# Substitutions in a minibinder against an arthropod aspartic protease-like protein

The target was a lysosomal aspartic protease-like protein from an arthropod, and the sequence used may represent one domain of it. The site comprised an exposed β-strand and the largely hydrophobic surface and loops beside it. All structures and effects on binding described here were computed by a predictive model, and none was measured.

Target sequence: MFGGVDKDKFVGHSHFRNASDENGGEIMFGGVDKDKFVGDITYSPVSRKGYWQFGVESIKIEKNVYCSNCQAIADTGTSLIIGPSKVIAELNKLIGAVPLANGPAKVDCDNLDKMPNVDIILGGKNFTLTPTDYVLKVSIASSSMCLSGFAGMDIPPPAGPIWILGDVFIGKFYTVFDMDNNQVGFAQAKK

Starting binder, 64 residues: QSLLELLFRVFFSREDRYFFKDPGNGDYLELYRDGKDFHFEFSDKASDKFKKEFEKEFKELLSQ

Computed backbone of the complex, before any changes:
Amino acid sequence: MFGGVDKDKFVGHSHFRNASDENGGEIMFGGVDKDKFVGDITYSPVSRKGYWQFGVESIKIEKNVYCSNCQAIADTGTSLIIGPSKVIAELNKLIGAVPLANGPAKVDCDNLDKMPNVDIILGGKNFTLTPTDYVLKVSIASSSMCLSGFAGMDIPPPAGPIWILGDVFIGKFYTVFDMDNNQVGFAQAKK
Amino acid sequence: QSLLELLFRVFFSREDRYFFKDPGNGDYLELYRDGKDFHFEFSDKASDKFKKEFEKEFKELLSQ
């Protein structure tokens, strides 16, 4: 427990983040905003109603595969990419992240240019995250800490095993939640 | 109980700003988002003892 910081006494005051205002995902009825993305939107059918859940062909770093033909949900309520804890531990080890107790893994902020890209293949297309996309910076005063945007959580059957594509992914790729056609779309976001 | 637990709670939230306070003394610490990144700021009411303890825990995480 921190000295003056006690979770039993926390009172959160918040301002809701709108991902669509940051060229992220949005829920659309009847159309897409062509000013927010470039190229074509890649659609994946929803595989389980009740969630924006779809199939992912693979998640990999170069020749290292962390899932093959797996299930993911797109979730605007989560910051990170969440996956099964064993494969997340392997992925984080390969990128040079050091696990912290019960949390995300730490990376060296000065080493980003030496870290690999992470490739997520879905809908027949490659969606690449660079280290600057998947590393989060947490700062106070003159100090900062860098964290992997990949964290482990084991979601039990029948809902899991499953990946959660949070803001690390949705923040880079324009995301369409298509209620009419029961599908999720992704495109390269405009700056 | 820890800085990591605080961060993990924030990661599963849609809010852009969080205020952490002790009843009767107002906010000691603010956390806010800047894109995917996060910034902690001490309030003017944060004691030197609290600042030192928080920064010690932050530094301990850096050294792991």

In the starting complex, strand 2 of the binder paired with the target strand through backbone hydrogen bonds from Phe38 and Phe40 to target Lys137 and Ser139. Binder helix 1 reached the target loops around Ser79 and Pro104, while helix 2 covered target Ile140 and Met145. The loop after helix 1 lay along the target's N-terminal segment. Each variant was made from, and compared with, the best design up to that point, called the working design.

## Helix 1 and strand 1

The first variant combined Phe12→Tyr in helix 1 with Arg33→Phe in strand 1 and was computed to be unfavorable. Phe12 had packed against target Thr78, Ile82 and Met153. Arg33 had hydrogen-bonded to target Ser79 while lying against the like-charged target Arg17. The model could not place the variant reliably, so its contacts remained uncertain. A hydroxyl may suit that mostly nonpolar patch poorly, and phenylalanine cannot reproduce arginine's hydrogen bond, but neither effect was isolated. The starting design was retained.

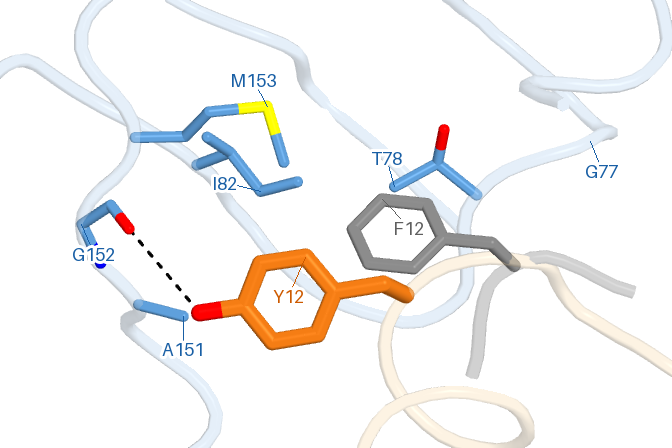
Binder Phe12→Tyr is shown near target Thr78, Ile82 and Met153, with the old side chain in gray, the new one in orange and target residues in blue. Dashes in these pictures mark polar contacts in a single prediction; the text follows the consensus of the predictions, so the two can differ.

## The loop after helix 1 and the paired strand

Asp16→Met, in the binder loop, gave a predicted gain. Asp16 had formed a backbone hydrogen bond with target His15 and packed against His15 and Arg17, whereas Met16 made no persistent contact. The binder shifted, and its Glu15 and Phe20 left target Ser14 and Phe10, respectively. The gain may have reflected this repositioning, since no new methionine interaction accounted for it. This variant became the working design.

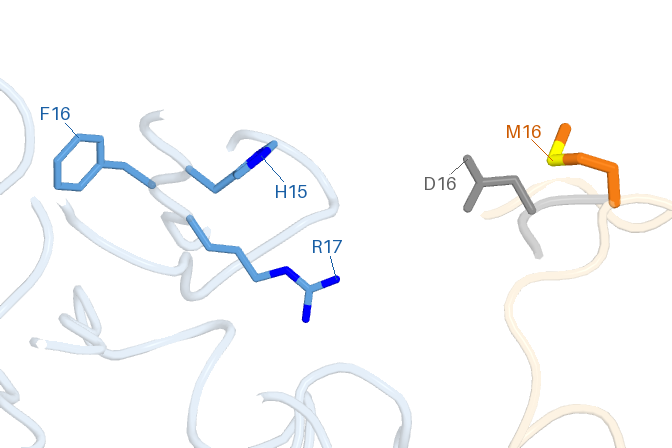
Binder Asp16→Met is shown beside target His15, Phe16 and Arg17.

Reversing the neighboring charge with Glu15→Lys was predicted to weaken binding. Neither side chain engaged the target consistently. Elsewhere, binder Phe11 lost its packing against target Leu136, and binder Asp34 moved away from the like-charged target Glu22. Any cost therefore seemed indirect, and the substitution was not kept.

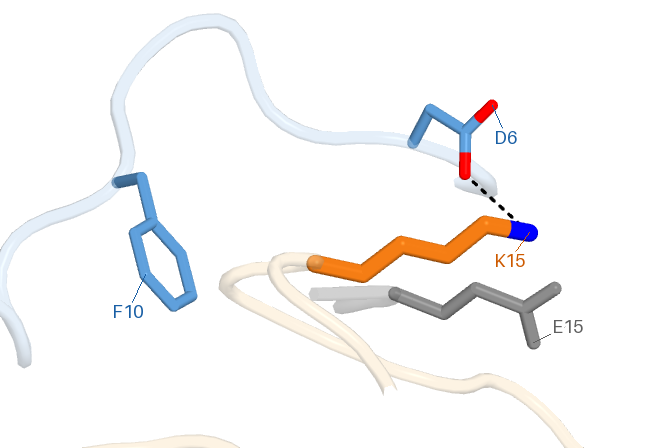
Binder Glu15→Lys is shown with target Asp6 and Phe10.

With Asp37→Glu in strand 2, the modelled interaction became stronger. Asp37 had packed against target Lys137 and hydrogen-bonded to its backbone, while the longer Glu37 only grazed it. The adjacent binder Lys36, however, gained packing against target Leu136 and a backbone-to-backbone hydrogen bond with Lys137, giving up a bond to the backbone of target Val135. Binder Asp34 again moved away from target Glu22. A plausible reading is that the short aspartate had competed for the target backbone, and that replacing it let the strand pairing extend. Glu37 joined Met16 in the working design.

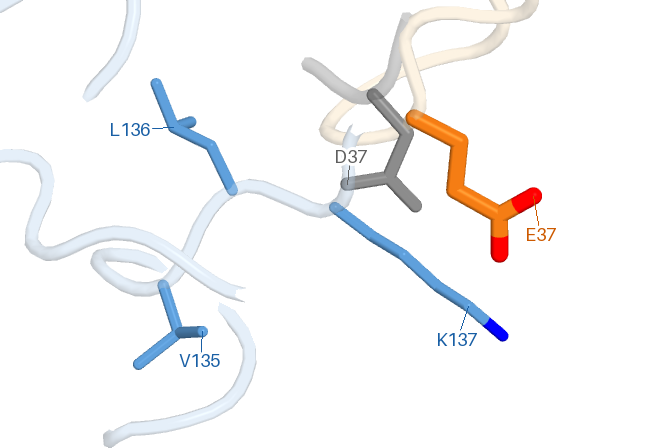
Binder Asp37→Glu is shown against target Val135, Leu136 and Lys137.

Phe20→Ile, back in the loop, made the binder less likely to bind, by the model. Neither residue held a contact with the target, so the interface offered no explanation. The aromatic ring may have supported the binder's own fold, and it was retained.

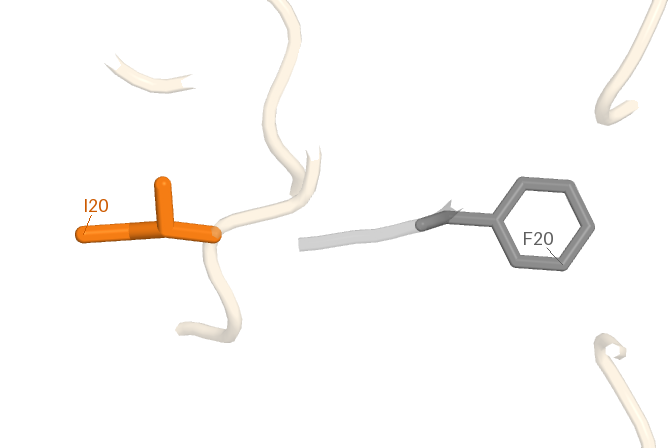
Binder Phe20→Ile is shown with the old binder superposed on the new pose and no target residue near enough to draw.

Lys21→Ile produced a large predicted loss. Position 21 had no lasting target contact with either side chain, yet the binder shifted. Its Phe11 lost packing against target Ser79, and its Phe12 left target Thr78. Binder Arg14 exchanged a hydrogen bond to the backbone of target Thr76 for packing against Gly77. Replacing a flexible, charged residue with a branched hydrophobic one may have altered the loop and thereby unseated helix 1. Lys21 stayed.

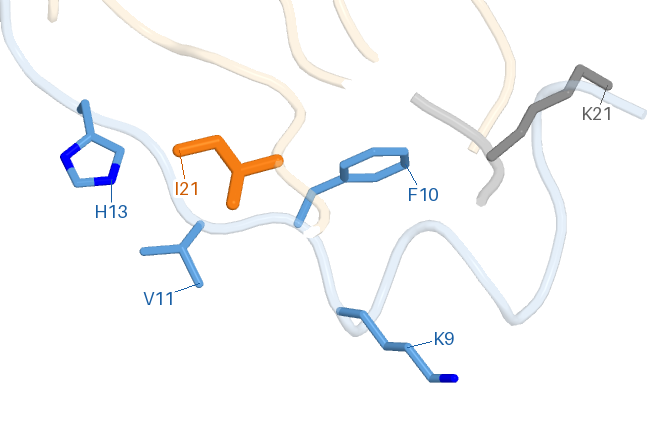
Binder Lys21→Ile is shown near target Lys9, Phe10, Val11 and His13, with the old binder superposed on the new pose.

Ser13→Asn, immediately after helix 1, was computed to be strongly unfavorable. Serine had brushed target Gly77, and asparagine only brushed Ser79. Binder Phe11 and Phe12 again lost their packing against target Ser79 and Thr78, and binder His39 lost its hydrogen bond to target Ser139. Binder Arg14 came to rest on target Gly77, and binder Arg33 formed a salt bridge with target Asp167, but these apparently did not compensate. This turn may need a small side chain, and serine was kept.

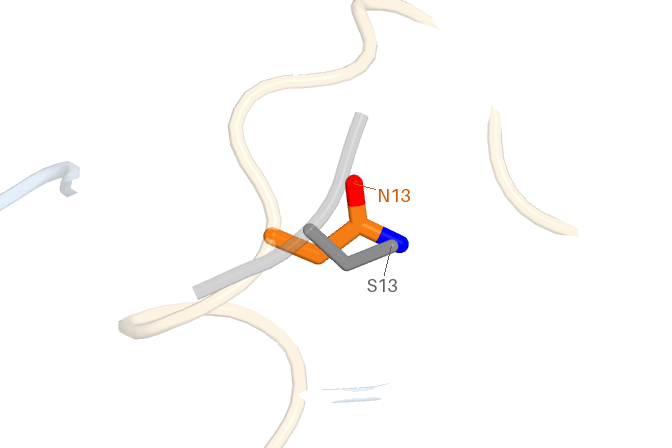
Binder Ser13→Asn is shown with no target residue close enough to draw.

When Glu15→Lys was paired with Tyr18→Arg, the modelled interaction became much weaker. Neither loop position contacted the target steadily before or after, but the binder moved. It lost the contacts of Leu7 with target Val138, Phe12 with target Thr78, and Arg14 with the backbone of target Thr76. In their place, Phe11 reached target Val138, Glu37 packed against target Lys137, and Arg33 paired with target Asp167. Added positive charge or removal of the aromatic ring may have disturbed the loop. Neither substitution was carried forward.

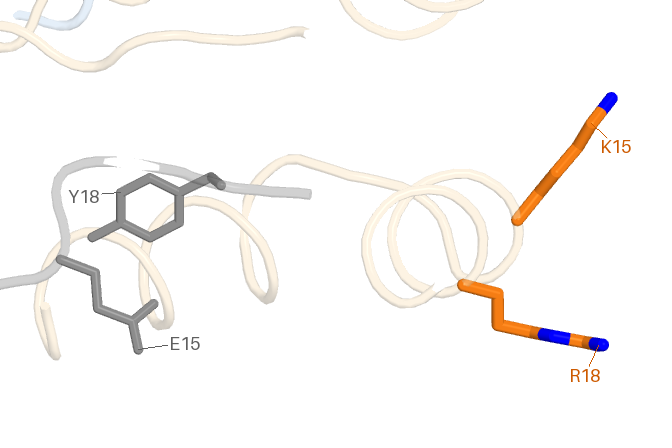
Binder Glu15→Lys and Tyr18→Arg are shown with the old binder superposed on the new pose and no target residue within drawing range.

Glu15→Lys alone, now on the design containing Glu37, gave a predicted loss. Position 15 remained free of stable target contacts. Binder Arg33 gained a hydrogen bond to target Ser79, while binder Arg14 lost its bond to target Thr76. The loss was smaller than that of the preceding pair, suggesting that Tyr18→Arg had added a cost of its own. The working design was unchanged.

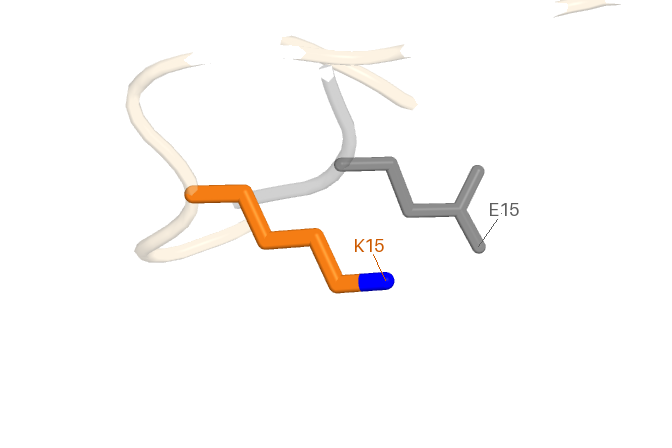
Binder Glu15→Lys is shown after superposing the old binder on the new pose, with no target residue near enough to appear.

## The two helices and the adjoining loop

Leu62→Phe, at the end of helix 2, was predicted to weaken binding. Both residues packed against target Met145, but the hydrogen bond from the binder backbone to target Lys106 disappeared with phenylalanine. The bulkier ring may have displaced the helix end without adding useful packing. Leucine was retained.

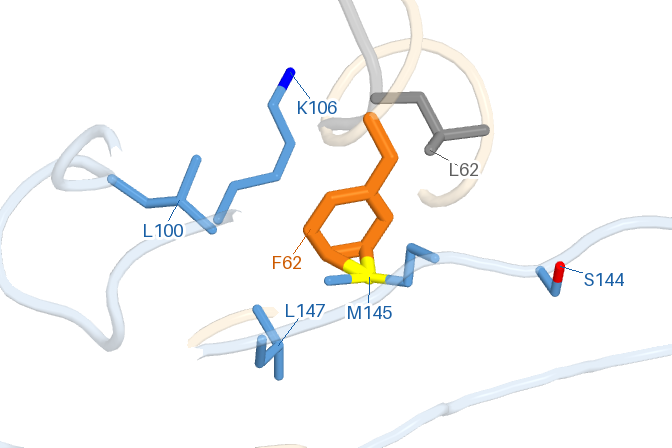
Binder Leu62→Phe is shown among target Leu100, Lys106, Ser144, Met145 and Leu147.

The next variant combined Leu4→Glu in helix 1 with the reversion Met16→Asp and was more likely to bind, by the model. Leu4 had packed against target Leu100, Gly103 and Pro104. Glu4 kept the Leu100 contact, packed against target Asn102, and hydrogen-bonded to the backbone of target Ala101 and Asn102. Glutamate plausibly suits this loop because its carbon chain can rest on leucine while its carboxylate accepts bonds from exposed backbone amides. Position 16 made no stable contact as either residue. The visible changes pointed to Glu4, although the two substitutions were not tested separately on this background. Both entered the working design.

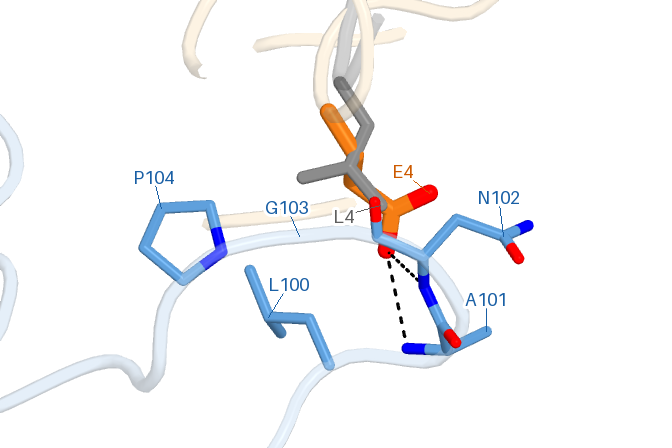
Binder Leu4→Glu is shown against the target loop from Leu100 to Pro104.

Glu15→Lys together with Lys21→Ile was computed to be highly unfavorable, in line with the earlier results for each. Neither position formed a persistent target contact. Binder Phe11 lost its packing against target Ser79, and binder Lys36 left target Thr132. The backbone of binder Ser13 gained a hydrogen bond to target Ser79, and the salt bridge between binder Arg33 and target Asp167 reappeared. The pair was discarded.

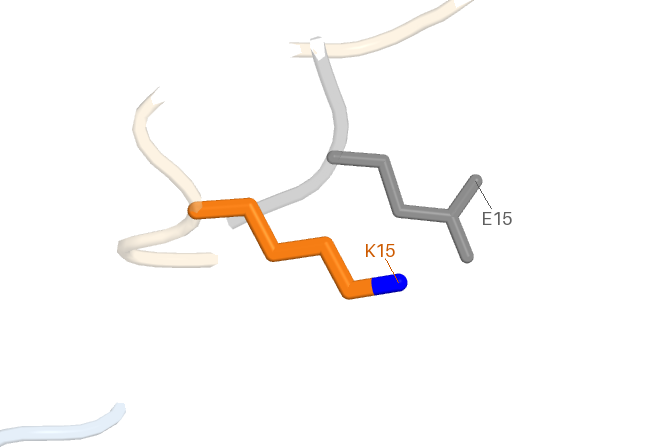
Binder Glu15→Lys is shown with the old binder overlaid on the new pose and no target residue close enough to include.

Combining Leu7→Met in helix 1 with Arg33→Gln in strand 1 led to a large predicted loss. Met7 kept leucine's contact with target Val138 and also reached target Met145 and Leu147, while binder Glu5 gained packing against target Asn102. Arg33 had only grazed target Ser79, and Gln33 made similarly marginal contacts with target Arg17, Asn18, Ala19 and Asp167. These contacts did not explain the loss, which could not be assigned to either substitution. Neither was kept.

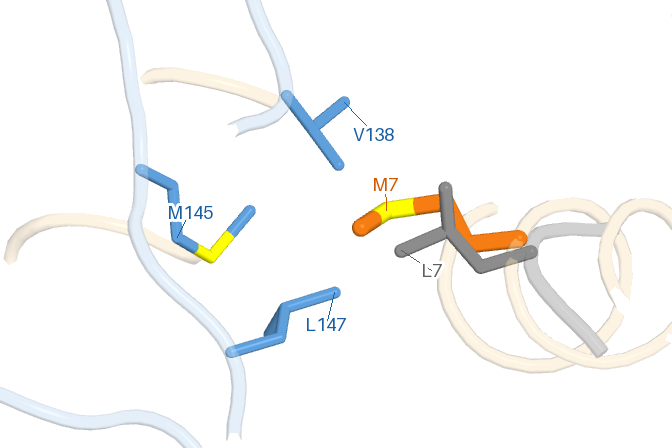
Binder Leu7→Met is shown beside target Val138, Met145 and Leu147.

With Leu6→Val in helix 1 and Tyr18→Arg in the loop, the binder was far less likely to bind, by the model. Neither position touched the target consistently in either form. Binder Glu4 nevertheless lost its packing against target Leu100 and Asn102, and binder Phe11 exchanged packing against target Ser79 for Val138. Valine is less suited to helices than leucine, and Tyr18 may have supported the fold, so either change could have disturbed helix 1. The working design stood.

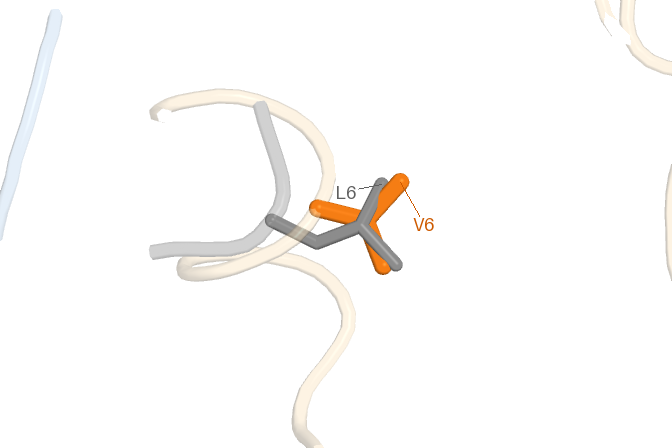
Binder Leu6→Val is shown with no target residue near enough to draw.

Phe11→Leu, in helix 1, was predicted to weaken binding substantially. Phe11 had packed against target Ser79, Leu80, Pro104, Leu136 and Leu147, with its backbone hydrogen-bonded to target Thr78 and Ser79. Leucine preserved the bonds to Ser79 and the packing against Leu80, Pro104 and Leu136. It lost the Thr78 bond and the packing against Ser79 and Leu147, and binder Glu4 lost its bond to target Ala101. The smaller side chain probably underfilled a pocket that the ring had spanned, and phenylalanine was retained.

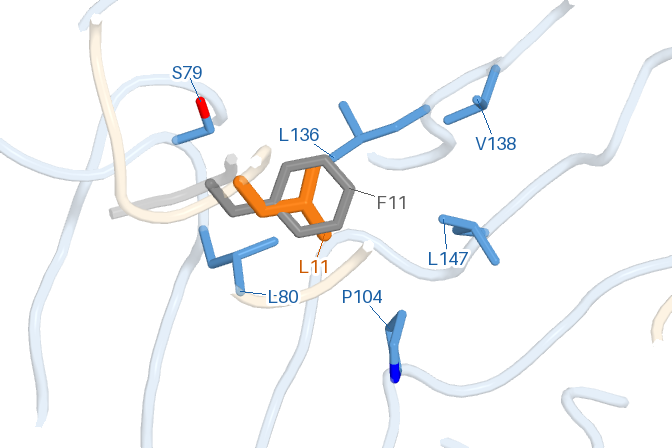
Binder Phe11→Leu is shown among target Ser79, Leu80, Pro104, Leu136, Val138 and Leu147.

Phe20→Ile in the loop, combined with Leu62→Met in helix 2, was computed to be unfavorable. Position 20 again had no steady target contact. Met62 preserved the backbone hydrogen bond to target Lys106 but moved from target Met145 to the more polar Ser143 and Ser144. That exchange may have been costly, but Phe20→Ile had already given a predicted loss alone, so methionine's contribution remained unresolved. Neither substitution was adopted.

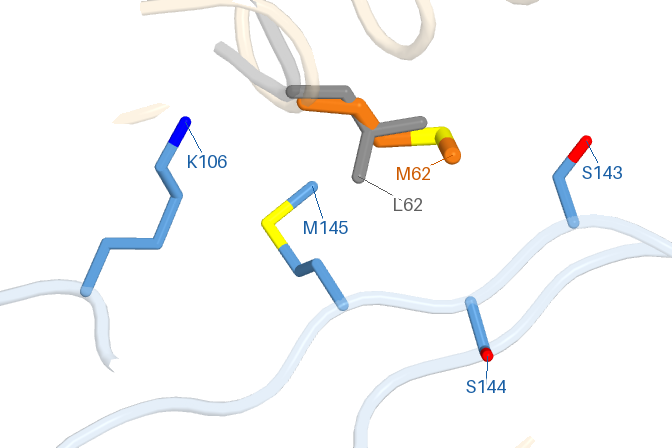
Binder Leu62→Met is shown near target Lys106, Ser143, Ser144 and Met145.

## The resulting interface

The best design overall was the variant that introduced Leu4→Glu and restored Asp16. It differed from the start only by Leu4→Glu and Asp37→Glu. Its interface was modelled with confidence, and it showed a large predicted gain over the starting binder.

Final binder: QSLEELLFRVFFSREDRYFFKDPGNGDYLELYRDGKEFHFEFSDKASDKFKKEFEKEFKELLSQ

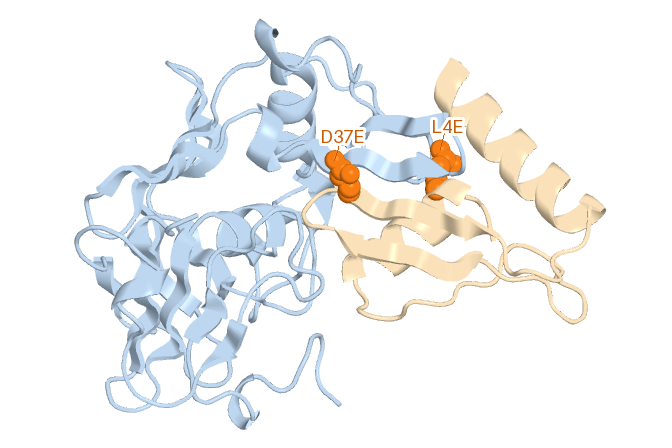
The final complex is shown with the target in pale blue, the binder in pale orange and the side chains that differ from the start as orange spheres.

The predictions favored a binder that paired with the target strand and covered the adjacent hydrophobic surface. Binder Lys36, Phe38 and Phe40 supplied backbone bonds to target Lys137 and Ser139, with glutamate preferred over aspartate at position 37. Binder Phe38, Phe40, Phe42, Phe54 and Phe58 covered the surface around target Val138 and Ile140, although these positions were never varied. At the end of helix 2, the model preferred Leu62, which rested on target Met145 with its backbone bonded to target Lys106.

In helix 1, the predictions favored a large aromatic side chain at position 11, filling the pocket lined by target Leu80, Pro104, Leu136 and Leu147. The best design also had nonpolar Leu7 on target Val138, Phe12 against target Thr78, Ile82 and Met153, and an acidic residue at position 4 bonding to the backbone of target Ala101 and Asn102.

The predictions argued against leucine at binder position 11, phenylalanine at 62, asparagine at 13, lysine at 15, isoleucine at 20 or 21 and, less directly, arginine at 18. Those loop positions mattered in the model despite making little or no target contact. Large predicted losses often coincided with binder Phe11 or Phe12 losing its packing against target Ser79 or Thr78, and a new salt bridge to target Asp167 never made up for it.